The site on this Pseudomonas thioredoxin domain-containing protein poses a mixed chemical problem. Its helices interleave aromatic and aliphatic side chains with polar and charged ones, while an adjoining strand offers backbone groups for hydrogen bonding. A binder has to cover the nonpolar surface without leaving buried polar groups unpaired. All structures and binding changes described here were computed by a model that assessed predicted interfaces, and none was measured.

Target sequence: MSVITIDDETFTVEVHQSKIPVVLAFISDNKASGRMKDVLDELAQDLGGKVKVAQKKFEATGMLEKNYDVQSAPTTLLIQTETVVGQYSSDWFKNKIESSLNL

Starting binder, a 120-residue nanobody: EVQLVESGGGLVQAGGSLRLSCAASGFTISSKIMYWYRQAPGKEREWVAAIWGDGRTSYADSVKGRFTISRDNSKNTVYLQMNSLKPEDTAVYYCNVMAIPRPGIASEYWGQGTQVTVSS

The predicted pose of the binder on its target:
Amino acid sequence: MSVITIDDETFTVEVHQSKIPVVLAFISDNKASGRMKDVLDELAQDLGGKVKVAQKKFEATGMLEKNYDVQSAPTTLLIQTETVVGQYSSDWFKNKIESSLNL
Amino acid sequence: EVQLVESGGGLVQAGGSLRLSCAASGFTISSKIMYWYRQAPGKEREWVAAIWGDGRTSYADSVKGRFTISRDNSKNTVYLQMNSLKPEDTAVYYCNVMAIPRPGIASEYWGQGTQVTVSS
């Protein structure tokens, strides 16, 4: 599976209505975002079918950014729905993301 | 605690109208995307309408032109005005929000639902 790019128009269908958990990253042109994109590509290859991996271009005044209180890029969220198919924990996702950013 | 409480459902004849309310507590709806879903007997829960923090709205094709989602931020309440009701609109209607209970995690919150029954 590959990383999908979403915007306000596709968010409800691709993310909110997803039957599996979604890893959603807000991305810009900075170096940390470049490293995050590499992590997202790896996650999509390793976990395809168990999670959906998505990215959105960060917009400081964007409505999705306001909805999720995202103030900077990169920021990555694990979005859990009532219908979860995967078995990977939020701690696992957090650790994967933090190691990519040297946190 | 995040809570959503739907009200306004009932029995109505085809062609009639109902207005549903979703009172939110434990968070402020003003910047959130708020959703209505419905679930008819024996069917999966389906999306009906959304309202965004900037006031943009969207609707499922089956309800476009008949239903209107709105919000009153001062009352922390979302509404669904349902006009020209059809028997096919019979369902339990739920409101829904995604919130962030802890850093990095977004979770869905659902109300208990309100029954709408449209008789022919």

Numbering is sequential along each chain rather than by an antibody scheme. Each step was built on, and compared with, the best design so far. Residues belong to the binder unless labelled as the target's.

## Step 1: M98N

M98N, in CDR3, was predicted to boost binding and was carried forward. Methionine had packed against target H16 and I79. Asparagine kept only the H16 contact, while framework W47 gained one with target Q17. A shorter, polar side chain may have let the binder settle better against this polar part of the helix.

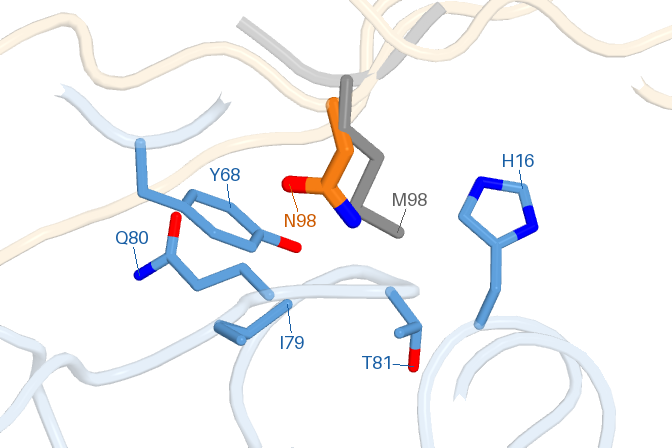
M98N near target H16, Y68 and I79, with the old side chain gray, the new one orange and target residues blue. Here and below, any dashes link polar atoms that lie close in one sampled model; a bond that most other predictions lack is treated as absent in the text.

## Step 2: I33S and E108D

With I33S in CDR1 and E108D in CDR3, computed binding fell sharply. I33 had packed against target F11 and N67, whereas E108 only grazed target H16, Q80 and T81. The variant could not be placed reliably. Losing isoleucine's nonpolar bulk was a plausible cause, although neither substitution was tested alone.

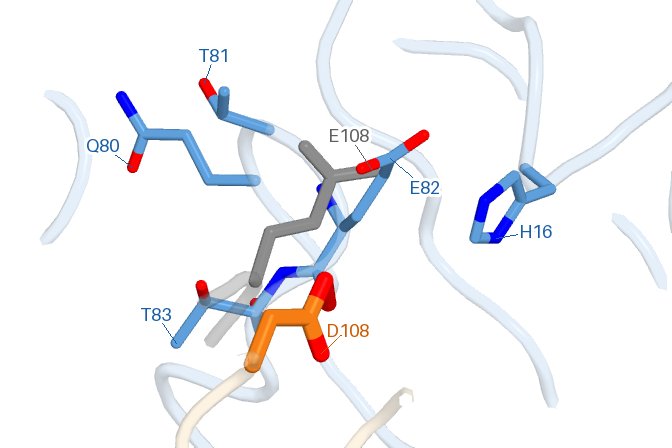
E108D near target H16, Q80 and T81.

## Step 3: S31T and D54F

S31T in CDR1 with D54F in CDR2 gave a much poorer predicted binder. S31 had brushed target K66 and N67, and D54 had rested on target M63. Phenylalanine can suit a methionine neighbour, but the predicted arrangement was too uncertain to reveal what either substitution did.

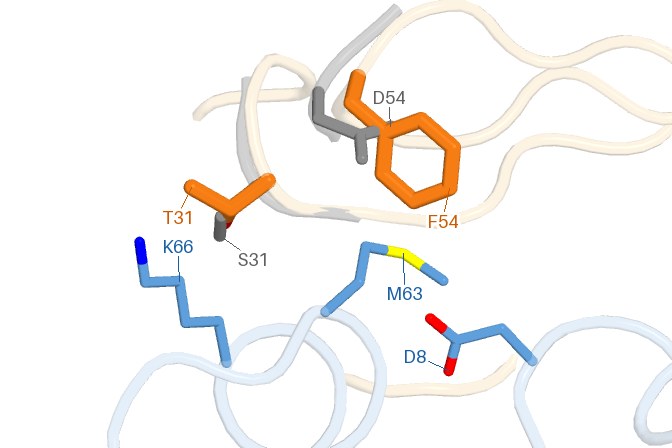
D54F and S31T with target D8, M63 and K66.

## Step 4: I105Y and A106F

The CDR3 pair I105Y and A106F came out behind in the prediction. Position 105 moved from target S90 to target T83 and V84. Position 106 still touched target Y68 and reached target D69 and V85, but traded backbone hydrogen bonds with target L78 and Q80 for pairing with target V84. The larger rings apparently displaced the loop from its strand alignment.

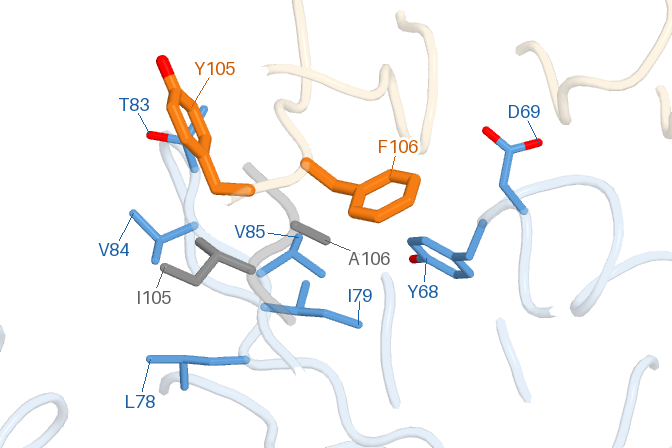
A106F and I105Y near target Y68, L78, T83 and V84.

## Step 5: R56A and P103K

R56A in CDR2 and P103K in CDR3 were together predicted to diminish binding. Alanine lost the packing and salt bridge that R56 had made with target D8. K103 lay against target K94, which proline had scarcely reached, and the N98 backbone gained a hydrogen bond to target Y68. Either the lost charge pair or the approach of like charges could have been costly.

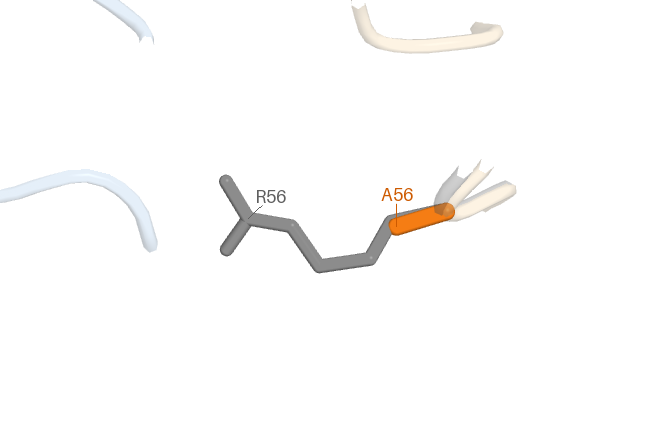
R56A, with the old binder overlaid on the new pose and no target residue near enough to draw.

## Step 6: R56W and N98Q

Computed binding went down steeply with R56W and N98Q. Tryptophan could not reproduce arginine's salt bridge to target D8, and glutamine lengthened a side chain that had sat against target H16. No dependable complex emerged, so their separate effects remained unknown.

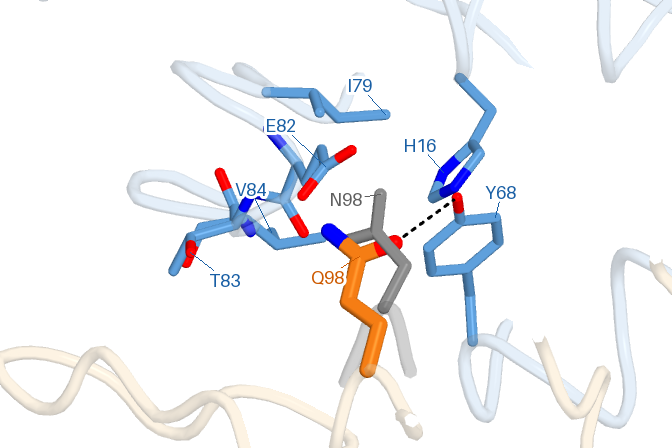
N98Q near target H16, Y68 and I79.

## Step 7: R56P and I100F

R56P with I100F in CDR3 finished far behind in the prediction, without a trustworthy pose. I100 had lacked a persistent contact in the best design so far, while proline removed the charge facing target D8. Every replacement of R56 had now accompanied a predicted loss, suggesting that its salt bridge mattered, though each came with another substitution.

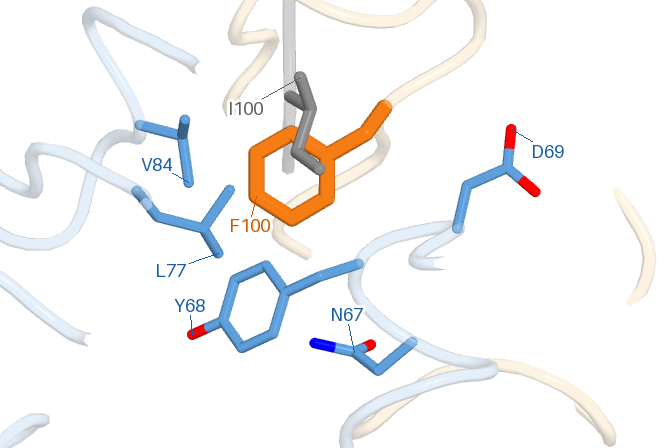
I100F near target N67, Y68 and L77.

## Step 8: I100T

I100T left computed binding essentially unchanged and was not retained. Threonine packed against target Y68, where isoleucine had made no lasting contact, but N98 lost its contact with target H16. The gain and loss may have cancelled.

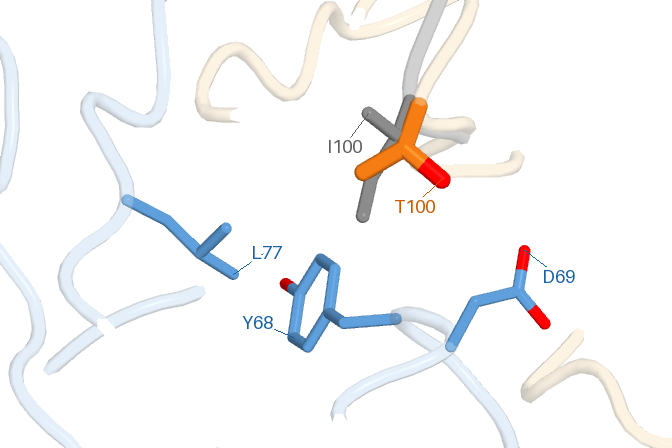
I100T with target Y68, D69 and L77.

## Step 9: N96H and A106P

N96H and A106P, both in CDR3, yielded a poorer predicted binder. Position 96 exchanged its hydrogen bond to target H16 for one to the backbone of target E82. Proline, which lacks an amide hydrogen, lost alanine's pairing with target L78 and Q80 and its packing on target Y68. The binder shifted and Y35 left target T12, losses that a new salt bridge from K32 to target D69 evidently did not offset.

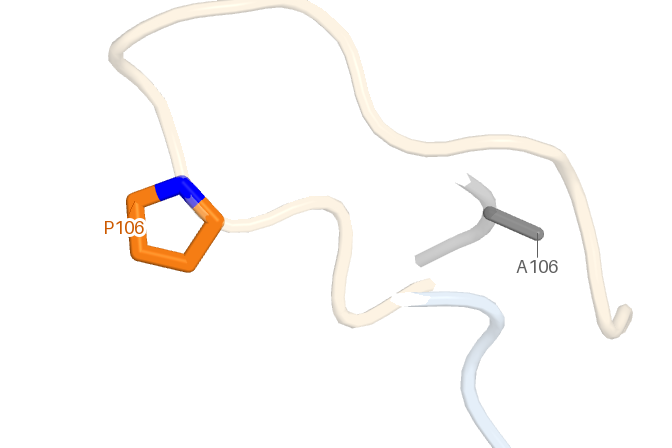
A106P, with the old binder overlaid on the new pose and no target residue within drawing range.

## Step 10: G104L

On its own, G104L in CDR3 was predicted to diminish binding. The backbone hydrogen bond to target L78 persisted, so the contacts did not explain the decline. The loop may have needed glycine's conformational freedom or small size beside the strand.

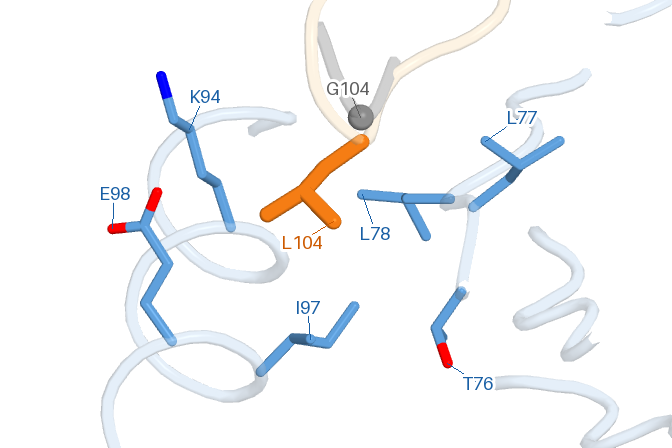
G104L near target L77, L78 and K94.

## Step 11: S107Q and E108N

Computed binding went up with the CDR3 pair S107Q and E108N, and both were kept. Glutamine gave up serine's hydrogen bond to target Q80. Where glutamate had made only glancing contact, N108 hydrogen-bonded to target H16 and paired with the backbone of target Q80. N98 traded its packing on target H16 for a backbone hydrogen bond to target N67. A neutral amide may have suited this spot near acidic target E82, but its contribution was not isolated.

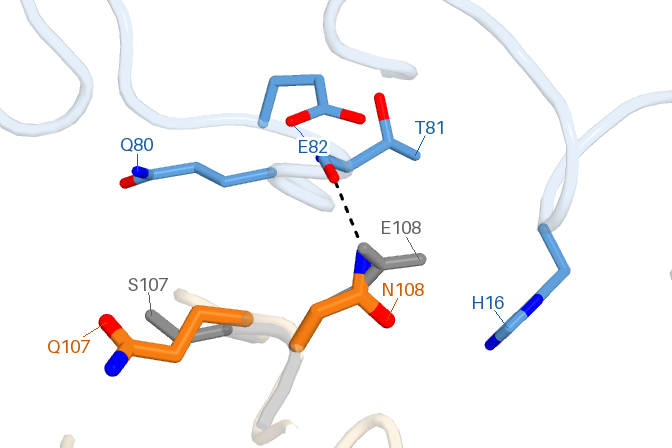
E108N and S107Q with target H16, Q80, T81 and E82.

## Step 12: I33Q and G104V

I33Q with G104V was a far poorer predicted binder. Q33 retained contact with target F11 and the backbone hydrogen bond to target N67, but no longer packed on that residue. V104 kept its bond to target L78 and touched target K94, while N108 lost its bond to target H16. As in step 2, a polar residue at position 33 may have been ill suited to covering target F11, and glycine's removal probably added to the cost.

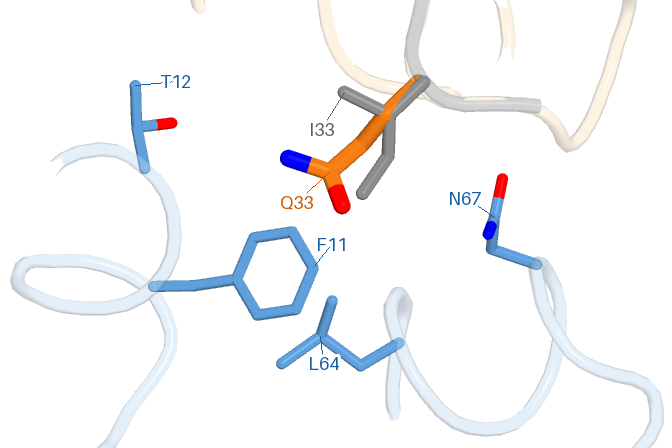
I33Q near target F11, L64 and N67.

## Step 13: N96F and I100V

N96F and I100V were predicted to diminish binding greatly. Valine packed on target Y68, as isoleucine did in the best design so far. Phenylalanine touched target H16 but could not replace asparagine's hydrogen bond. Y35 also lost target T12, and framework E44 lost its salt bridge to target K19, suggesting that the bulky ring unsettled the surrounding interface.

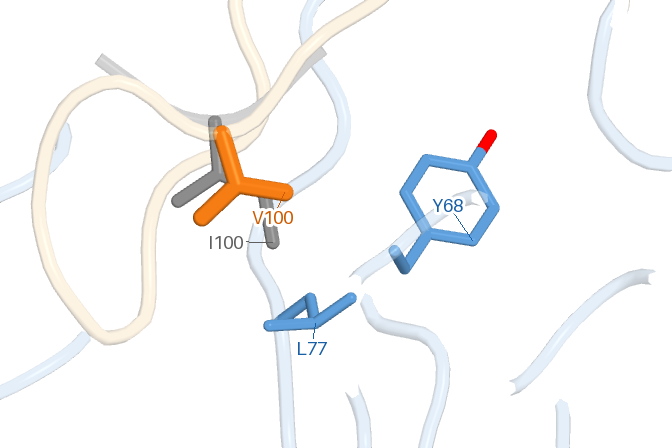
I100V beside target Y68 and L77.

## Step 14: N96I and N108G

The prediction put N96I with N108G behind. Both side-chain hydrogen bonds to target H16 disappeared, although I96 packed against it and G108 preserved the backbone pairing with target Q80. Framework Y37 gained a bond to the backbone of target H16, and N98 lost its bond to target N67. The histidine appeared to prefer polar partners to nonpolar contact alone.

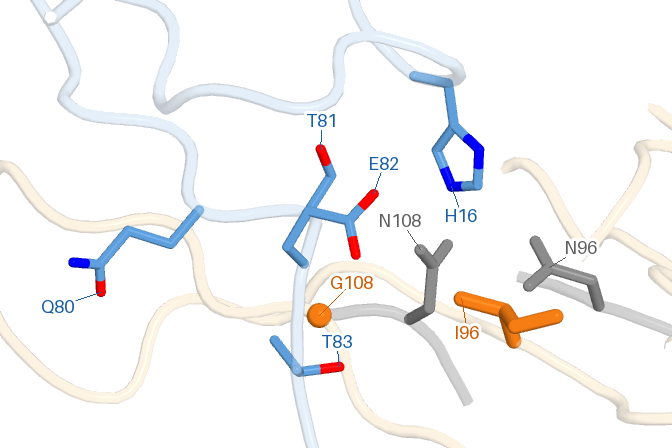
N108G and N96I near target H16, Q80 and E82.

## Step 15: Y35N and G104L

Computed binding went down when Y35N in CDR1 was combined with G104L. The shorter N35 still touched target H16 but lost tyrosine's packing and hydrogen bond with target T12. L104 kept the bond to target L78 and reached target K94. Because G104L had been unfavorable alone, the cost of Y35N remained uncertain.

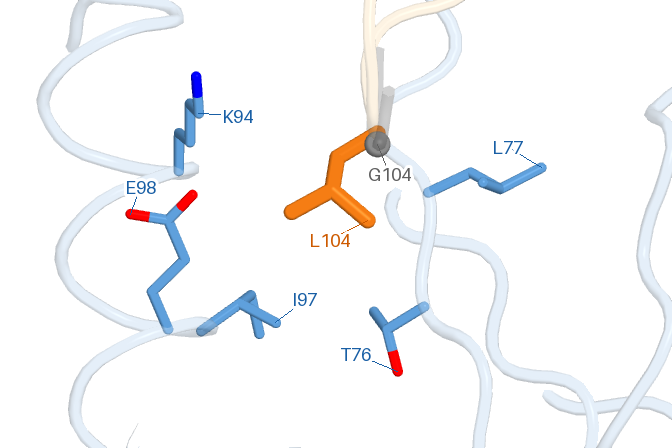
G104L with target T76, L77, K94 and I97.

## Step 16: N96H and G104W

N96H with G104W came out well behind in the prediction, by a large margin. Tryptophan kept the backbone bond and added packing on target L77, L78, K94 and I97. Histidine touched target H16 without asparagine's hydrogen bond, and both Y35 and W47 left target T12. Extra contact along the strand apparently could not compensate for a poorer fit on the helix.

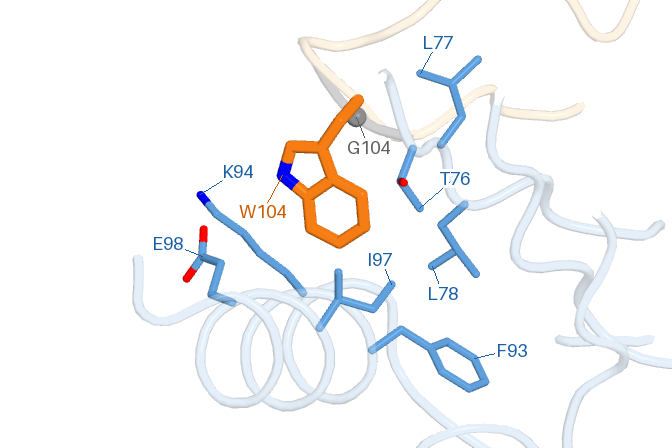
G104W among target L77, L78, K94 and I97.

## Step 17: G53P and I100L

G53P in CDR2 with I100L gave a better predicted binder, and both were carried forward. Proline packed against target M63, which glycine had hardly reached, and leucine maintained the contact with target Y68. S31 also settled against target K66. Proline may have added nonpolar contact while stiffening CDR2, though the pair's effects were not separated.

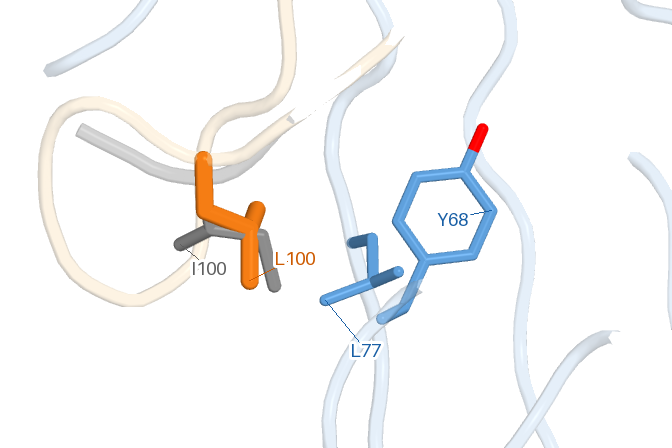
I100L beside target Y68 and L77.

## The final design and the site's preferences

The best design overall carried G53P, M98N, I100L, S107Q and E108N. It was a far better predicted binder than the start, with a confidently modelled interface.

Final sequence: EVQLVESGGGLVQAGGSLRLSCAASGFTISSKIMYWYRQAPGKEREWVAAIWPDGRTSYADSVKGRFTISRDNSKNTVYLQMNSLKPEDTAVYYCNVNALPRPGIAQNYWGQGTQVTVSS

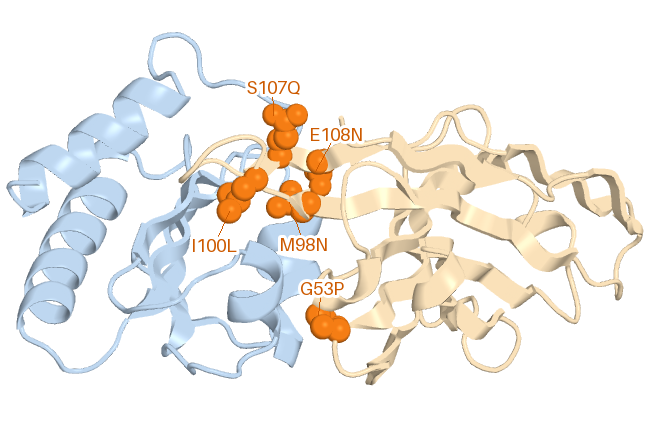
The final complex, with the target pale blue, the binder pale orange and side chains that differ from the start as orange spheres.

The predictions favored nonpolar cover over target F11, M63 and Y68, supplied by I33, W52, P53 and L100. They favored hydrogen-bonding side chains around target H16, notably N96 and N108, and asparagine over methionine at position 98. Y35 and W47 covered target T12, while Y37 bonded to target H16. Complementary charges paired R56, E44, R45 and R102 with target D8, K19, E82 and D91, respectively, although only R56 among these was varied. Along the strand, small G104 and A106 suited backbone pairing with target L78 and Q80.

The predictions disfavored larger residues at position 104, bulk or proline at 106, polar residues at 33, and loss of N96 or R56. Of these, only the penalty at 104 was shown by a single substitution. Across the site, added bulk was generally disfavored where it disturbed existing hydrogen bonds.